Designing a minibinder against a Serratia DinI family protein

The target is a DinI family protein from an unclassified Serratia.

Target sequence: MRITLSIDTKNPAFPKDSLTIVQNELNRRVSKKLPGAEAVVKSSSISDLKCDDMKEAQQKIARALVEEMFEEADQWLVTDIWRH

Starting minibinder: SSMREAIAYLQVVFLLRQVLLLQGRKLGLSEEEVQRRAEKLARALRDLDVRRAMMRAYAELMEEFGGVVDDAFLDEFARRVREIYDAWAERNQ

Predicted structure:
Amino acid sequence: MRITLSIDTKNPAFPKDSLTIVQNELNRRVSKKLPGAEAVVKSSSISDLKCDDMKEAQQKIARALVEEMFEEADQWLVTDIWRH
Amino acid sequence: SSMREAIAYLQVVFLLRQVLLLQGRKLGLSEEEVQRRAEKLARALRDLDVRRAMMRAYAELMEEFGGVVDDAFLDEFARRVREIYDAWAERNQ
């Protein structure tokens, strides 16, 4: 089971350490909700979420997990500003 | 779509993080003072009207500045964020 999150980090709103910050948070959430799945965050010209070796139900969990992570960005980017 | 909107919010929150850190350095704020400001901002962001206002400000500035996020952009964004926060705080305090 593998989740690949691609983010277009050429957007100037993203600092150079943005991939590492997002990777750490995605790892934390995936380890809880989809134990045994590998999570990869990478830079790409197209932002996308790809699920490999996952059943339909697992893919729905993964997509919901990523949407929730982004919805809660103020929690892990602003409230925890000094933990990164 | 949901993904496009979610990424736009992520972009806005990364910018808010940068504004908090920059202002903390400019004003000589302690880590604790920056953290308190961050917590106040995070609380306001739970209000959907605040979130939408900050997203709109970001989109308008991106259009006005031709997609370039420079110091002038960040100064104007910080000013808009302060206005949105102050209006929210006045209505909710």

All structures and binding effects described here were computed rather than measured.

1. The first trial applied Glu31Trp to the starting design, the initial parent. In binder helix 2, Glu31 lay against target Trp82 and hydrogen-bonded to it through the backbone. Binding after the edit was predicted to be essentially unchanged. Trp31 kept both interactions, so a larger, aromatic side chain apparently added little. The parent stayed.

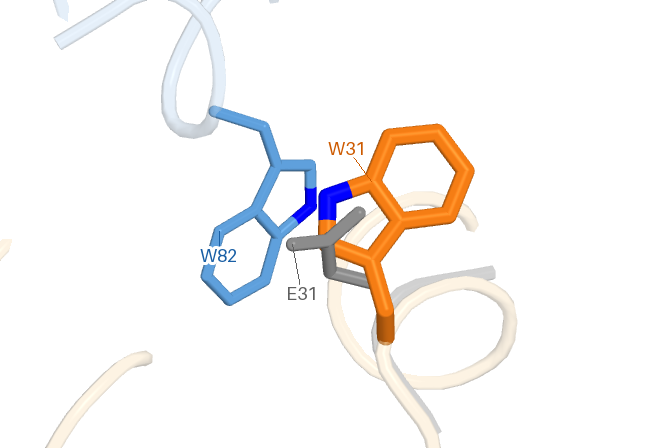
Glu31Trp beside target Trp82, with the old side chain gray, the new one orange and the target blue, as in all close-ups. The close-ups each come from a single predicted structure, whose polar contacts are dashed; the text follows the consensus of the predictions, so the two can differ.

2. Tyr9Met+Gln35Met changed helices 1 and 2. Tyr9 touched target Glu71 and Ala73 and hydrogen-bonded to Asp74; Gln35 touched target Trp82 and hydrogen-bonded to the Thr79 backbone. Together, the edits severely compromised predicted affinity and were dropped. Met9 made no steady contact, Met35 touched Thr79 and Trp82 without hydrogen bonding, and binder Arg51 lost its salt bridge to target Glu71. The missing polar interactions probably mattered, though neither edit was isolated.

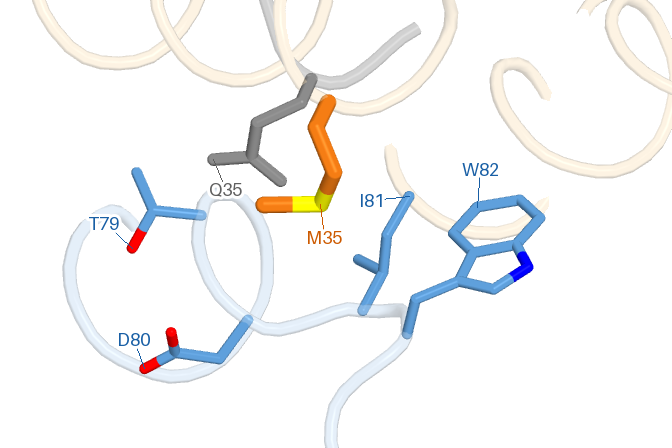
Gln35Met with target Thr79, Asp80, Ile81 and Trp82.

3. Ile7Pro+Leu10Ala+Val13Arg+Leu15Phe reworked helix 1. On the target, Ile7 touched Ser47 and Phe70; Leu10 touched Phe14, Phe70 and Trp76; Val13 touched Ala73 and Leu77; and Leu15 touched Ala13. The variant performed far worse than the parent in the prediction and was discarded. It could not be placed reliably on the target, leaving no contacts to interpret. Proline disrupts helices and arginine is costly to bury, so either may have contributed.

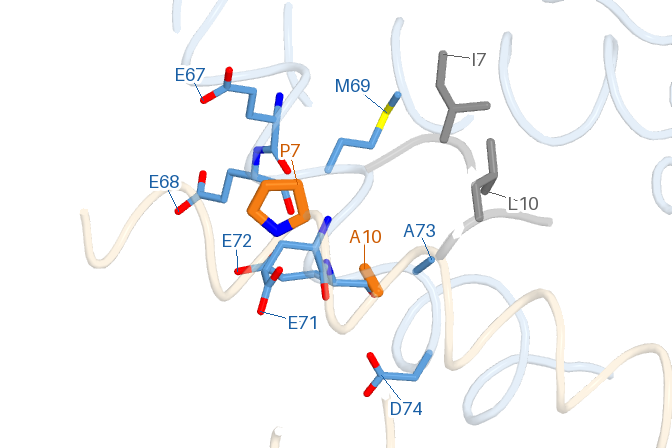
Ile7Pro and Leu10Ala, laid onto the parent's pose, near target Glu67, Glu71, Ala73 and Asp74.

4. Leu21Phe+Tyr58Arg altered Leu21 in helix 1, which rested on target Ile81 and Trp82, and Tyr58 in helix 3, which met target Ala13. The pair was predicted to lower affinity and was not kept. Phe21 retained its neighbours, but Arg58 found no lasting partner, and the salt bridge from binder Arg51 to target Glu71 disappeared. Losing the tyrosine ring beside a nonpolar target loop may explain this, but the phenylalanine could share responsibility.

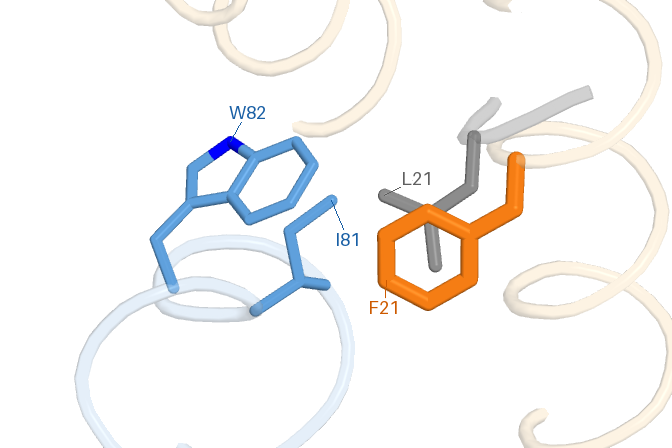
Leu21Phe with target Ile81 and Trp82.

5. Glu64Lys reversed a charge in helix 3, at a residue with no steady target contact. Relative to the parent, the edit kept predicted affinity near baseline. Lys64 also stayed clear of the target, probably too far away for its charge to matter. The parent was retained.

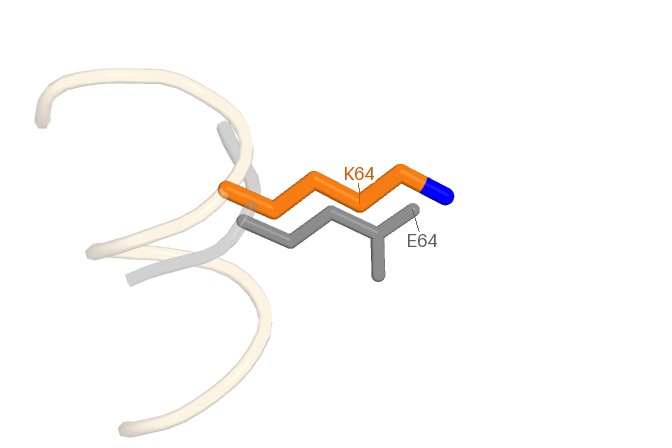
Glu64Lys, with no target residue close enough to draw.

6. Glu31Arg returned to the helix 2 residue that leaned on target Trp82 and bonded to it through the backbone. This binder was a stronger predicted hit and became the parent. Arg31 preserved both interactions, while binder Arg17 traded a hydrogen bond for nonpolar contact with target Leu77. These contacts do not explain the gain. Since uncharged tryptophan had made little difference, positive charge may have helped, either against the Trp82 ring or near this acidic stretch of the target.

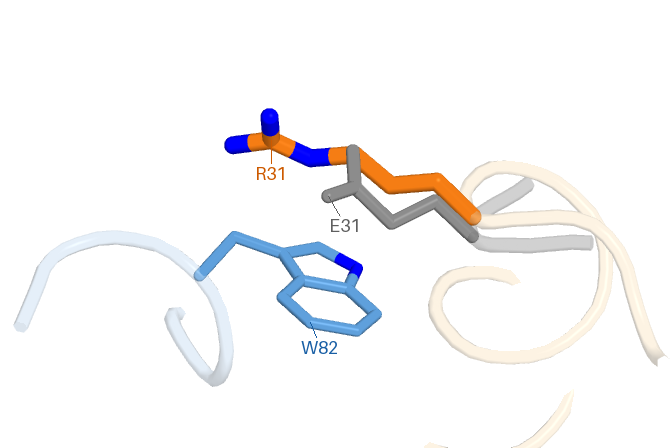
Glu31Arg beside target Trp82.

7. Val13Ala shortened the helix 1 side chain facing target Ala73 and Leu77. Predicted binding after the edit was about the same, and the parent stayed. Ala13 still reached both residues, and binder Arg17 gained hydrogen bonds to the target backbone at Leu77 and Ile81. The helices seemed close enough here for a methyl group to suffice.

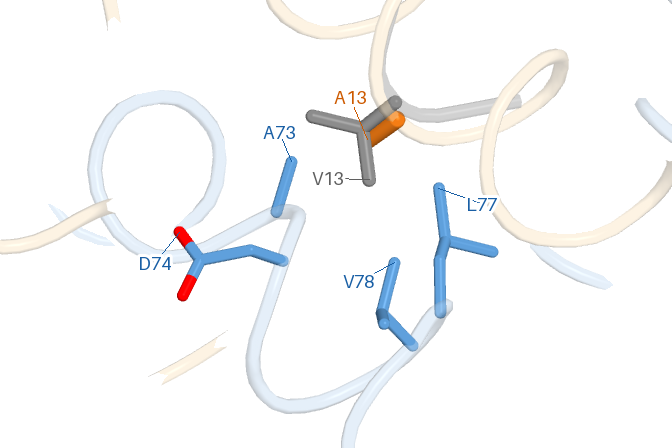
Val13Ala with target Ala73, Asp74, Leu77 and Val78.

8. Leu10Tyr replaced the helix 1 leucine lying among target Phe14, Phe70 and Trp76. With tyrosine introduced, predicted affinity was conserved, so the edit was not adopted. Tyr10 additionally reached target Val22, Ala73 and Leu77, but binder Met3 left target Phe70, and binder Phe14 lost target Phe14 and Ile21. The ring apparently gained contacts at its neighbours' expense.

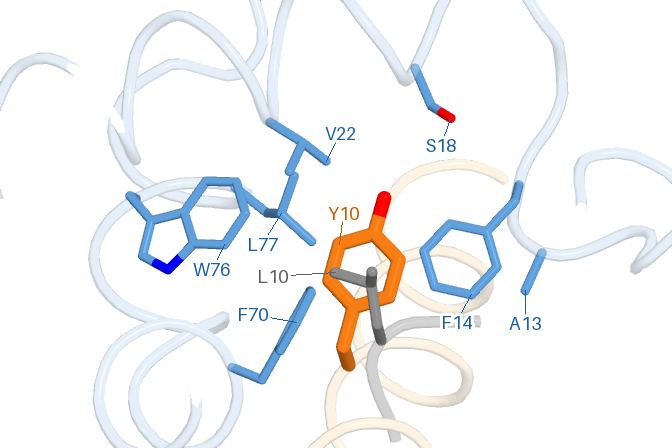
Leu10Tyr among target Phe14, Val22, Phe70, Trp76 and Leu77.

9. Arg17Glu+Ala38Arg changed Arg17 in helix 1, which lay along target Leu77 and Ile81, and Ala38 in helix 2, which touched target Val78 and Ile81. The variant was predicted to perform far worse than the parent and was dropped. Both positions lost those partners: Glu17 met target Trp82 instead, and Arg38 only grazed it. A carboxylate near backbone carbonyls and a long, charged residue in a snug nonpolar site were both plausible liabilities.

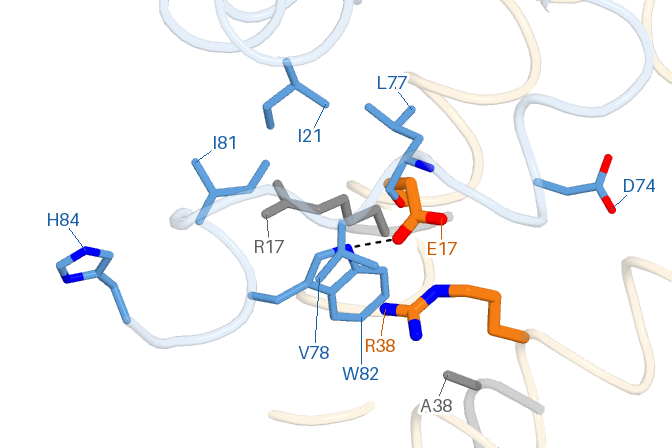
Arg17Glu and Ala38Arg near target Leu77, Val78, Ile81 and Trp82.

10. Ile7Val+Glu39Arg edited Ile7 in helix 1, which touched target Phe70, and Glu39 in helix 2, which brushed target Thr79. The variant was predicted to enhance affinity and became the parent. Both new residues behaved like their predecessors, but binder Met3, Val34 and Ala42 gained contact with target Asp48, Ile81 and Val78, respectively. Closer seating or better charge complementarity could account for this; neither edit could be credited alone.

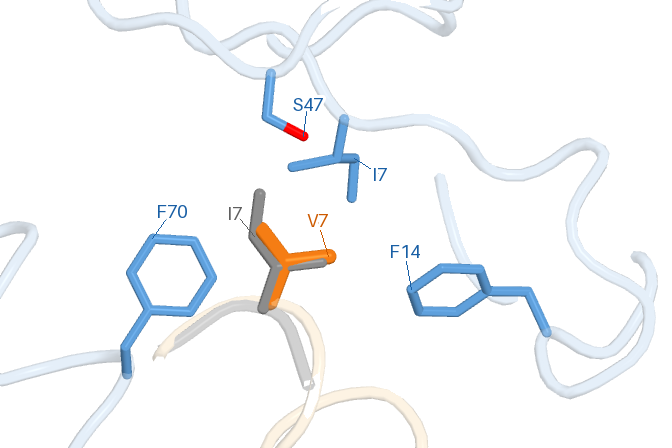
Ile7Val with target Ile7, Phe14, Ser47 and Phe70.

11. Val13Trp placed a large ring in helix 1 where valine met target Ala73 and Leu77. With the parent as baseline, it sharply lowered predicted affinity and was discarded. Trp13 touched target Ala73 and Asp74 but no longer Leu77, and binder Tyr9 lost its hydrogen bond to Asp74. Given that alanine had been tolerated, tryptophan probably crowded a narrow gap and displaced the neighbouring tyrosine.

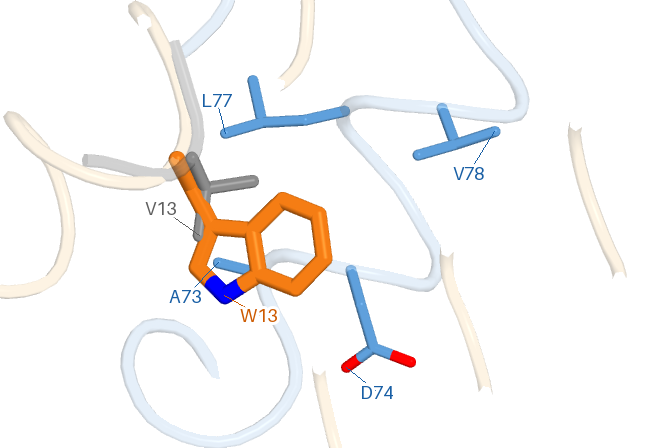
Val13Trp with target Ala73, Asp74, Leu77 and Val78.

12. Val7Leu+Tyr9Leu+Val13Leu+Leu15Val changed helix 1. On the target, Val7 touched Phe70, Tyr9 touched Ala73 and hydrogen-bonded to Asp74, Val13 touched Ala73 and Leu77, and Leu15 touched Ala13. This binder was a much weaker predicted hit and was not kept. Leu7 made only glancing contacts, Leu9 made no steady ones, and Leu13 shifted from Leu77 toward Asp74; Val15 still reached Ala13. The pattern echoed earlier trials, suggesting a lost tyrosine anchor and crowding at position 13, without separating their effects.

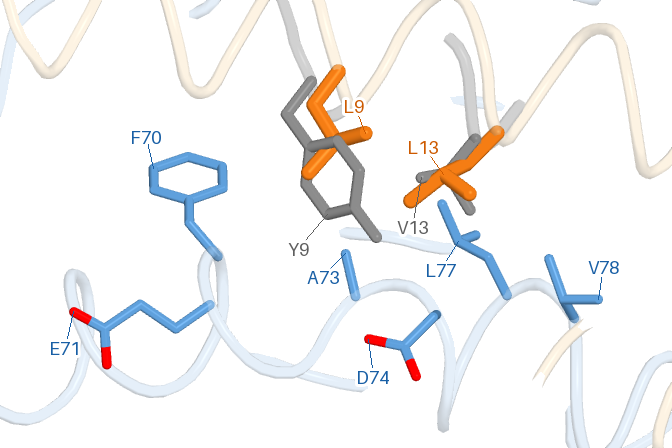
Val13Leu and Tyr9Leu near target Phe70, Ala73, Asp74 and Leu77.

13. Gln35Tyr+Val69Met altered Gln35 in helix 2, which hydrogen-bonded to the target Thr79 backbone and touched Trp82, and Val69, a loop residue against target Pro12. Predicted binding after these edits was reduced, and the parent stayed. Tyr35 lay on target Val78 and Trp82 without the hydrogen bond, while Met69 reached Pro12 and Ala13. Binder Gln11 and Leu15 both lost target Ala13, so the larger side chains may have disturbed the fit.

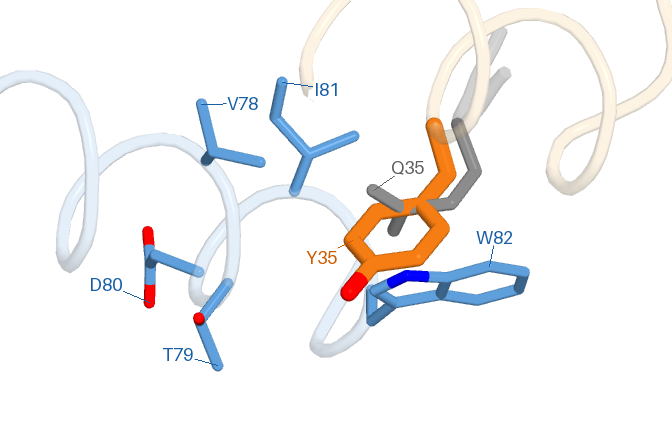
Gln35Tyr with target Val78, Thr79, Ile81 and Trp82.

14. Gln35Ser shortened the same glutamine, the partner of target Thr79 and Trp82. With serine introduced, predicted affinity was roughly conserved, and the parent was retained. Ser35 gave up the Thr79 bond but formed a hydrogen bond to Trp82. Methionine and tyrosine had formed none, suggesting that a polar link here mattered more than its exact partner.

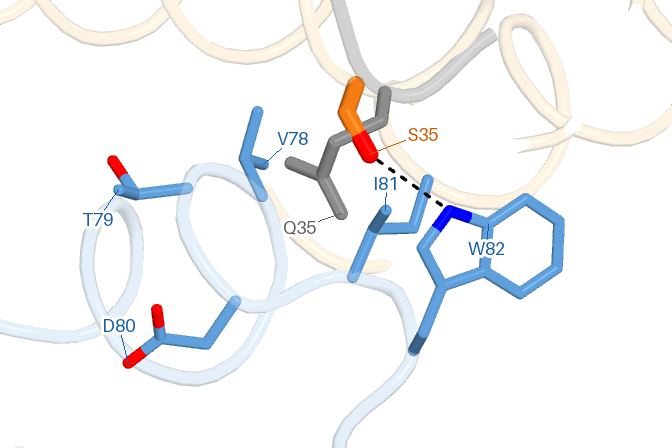
Gln35Ser with target Thr79, Asp80, Ile81 and Trp82.

15. Ala38Val enlarged the helix 2 residue facing target Val78 and Ile81. The variant performed worse than the parent in the prediction and was dropped. Val38 kept both neighbours, but binder Leu20 and Val34 lost target Ile81, and binder Arg31 lost its backbone hydrogen bond to target Trp82. Even this modest extra bulk probably pushed the surfaces apart, consistent with the earlier arginine variant.

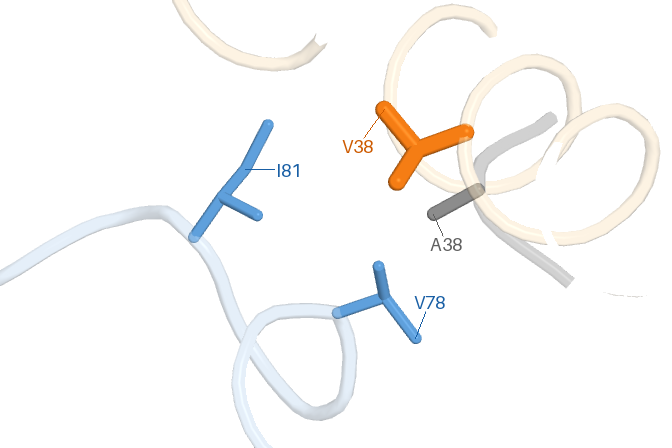
Ala38Val against target Val78 and Ile81.

16. Arg17Gln removed the charge from the helix 1 residue running along target Leu77 and Ile81. The variant was predicted to lower affinity and was not adopted. Gln17 hydrogen-bonded to the Leu77 backbone and still touched Ile81, but binder Val34 and Ala42 lost target Ile81 and Thr79, respectively. Arginine's length and positive charge probably suited the carbonyls near the end of this target helix, which would also fit the glutamate result.

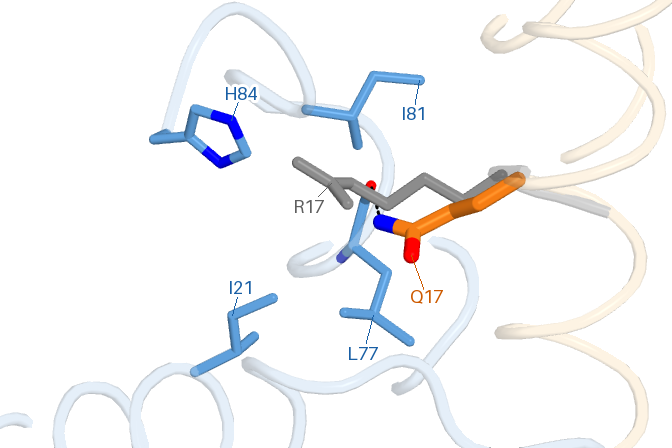
Arg17Gln with target Ile21, Leu77, Ile81 and His84.

17. Ala6Gln+Leu10Val+Gln11Ala+Phe65His changed helices 1 and 3. On the target, Ala6 touched Phe70; Leu10 touched Phe14, Phe70 and Trp76; and Gln11 touched Ala13 and Phe14. Phe65 had no steady contact. Relative to the parent, the combination raised predicted affinity and was carried forward. Gln6 and Val10 met Phe70, Ala11 met Asn11 and Phe14, and His65 stayed out of contact. Binder Tyr58 gained target Asn11 and a hydrogen bond to the Ala13 backbone, while binder Leu41 reached target Val78. Smaller residues at 10 and 11 may have let the target loop settle closer, though no edit was isolated.

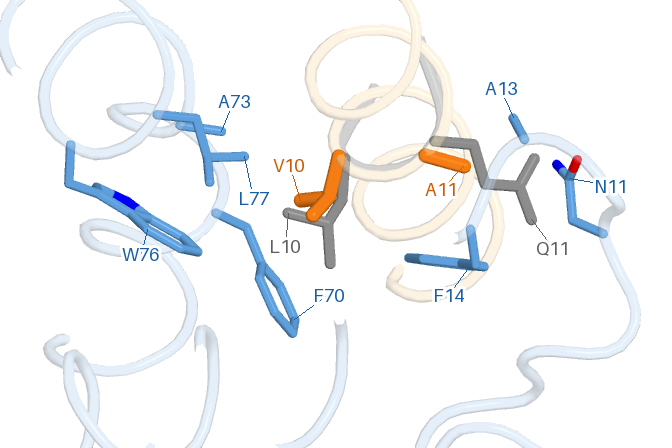
Leu10Val and Gln11Ala near target Asn11, Ala13, Phe14 and Phe70.

18. Val7Ala+Gln35Leu edited Val7 in helix 1, which touched target Phe14 and Phe70, and Gln35 in helix 2, which bonded to the target Thr79 backbone and touched Trp82. This binder was a far weaker predicted hit, so the parent stayed. Ala7 only skimmed its neighbours, Leu35 kept Trp82 without the hydrogen bond, and binder Arg31 lost its backbone bond to Trp82. An underfilled aromatic patch and a missing polar link probably both contributed.

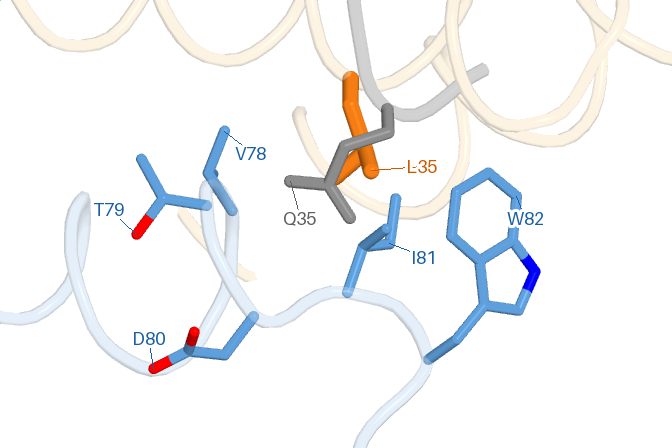
Gln35Leu with target Val78, Thr79, Ile81 and Trp82.

The best design came from trial 17 and carried Ala6Gln+Ile7Val+Leu10Val+Gln11Ala+Glu31Arg+Glu39Arg+Phe65His. It was predicted to bind far better than the starting design, with a confidently modelled interface.

Final minibinder: SSMREQVAYVAVVFLLRQVLLLQGRKLGLSREEVQRRARKLARALRDLDVRRAMMRAYAELMEEHGGVVDDAFLDEFARRVREIYDAWAERNQ

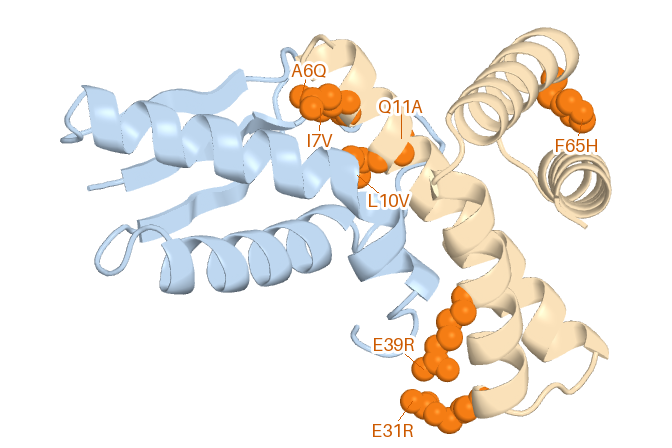
The whole final complex, with the target pale blue, the binder pale orange and side chains that differ from the start as orange spheres.

The predictions favored a closely fitted nonpolar face on binder helix 1. Met3, Val7 and Val10 covered target Phe70, while binder Phe14, never edited, lay among target Phe14, Pro15, Ile21, Val22 and Leu77. Binder position 7 appeared to suit valine or isoleucine, and position 10 accepted several sizes. Small side chains were favored at binder positions 13 (valine or alanine, facing target Ala73 and Leu77) and 38 (alanine, facing target Val78 and Ile81).

Around this core, the predictions favored polar and positive binder residues. Tyr9 hydrogen-bonded to target Asp74, and the unedited Arg46 and Arg51 formed salt bridges with target Glu71 and Asp74. Arginine was preferred at position 17, beside target Leu77 and Ile81, and at 31, beside target Trp82. Position 35 suited glutamine or serine, each hydrogen-bonding to the target's terminal segment, and Tyr58 held the target loop at Asn11 and Ala13.

The clearest changes to avoid were added bulk at binder positions 13 and 38 and the loss of Arg17. With less certainty, because these edits came in combinations, the predictions also disfavored proline in helix 1, removal of Tyr9 or Tyr58, and hydrophobic replacements for Gln35.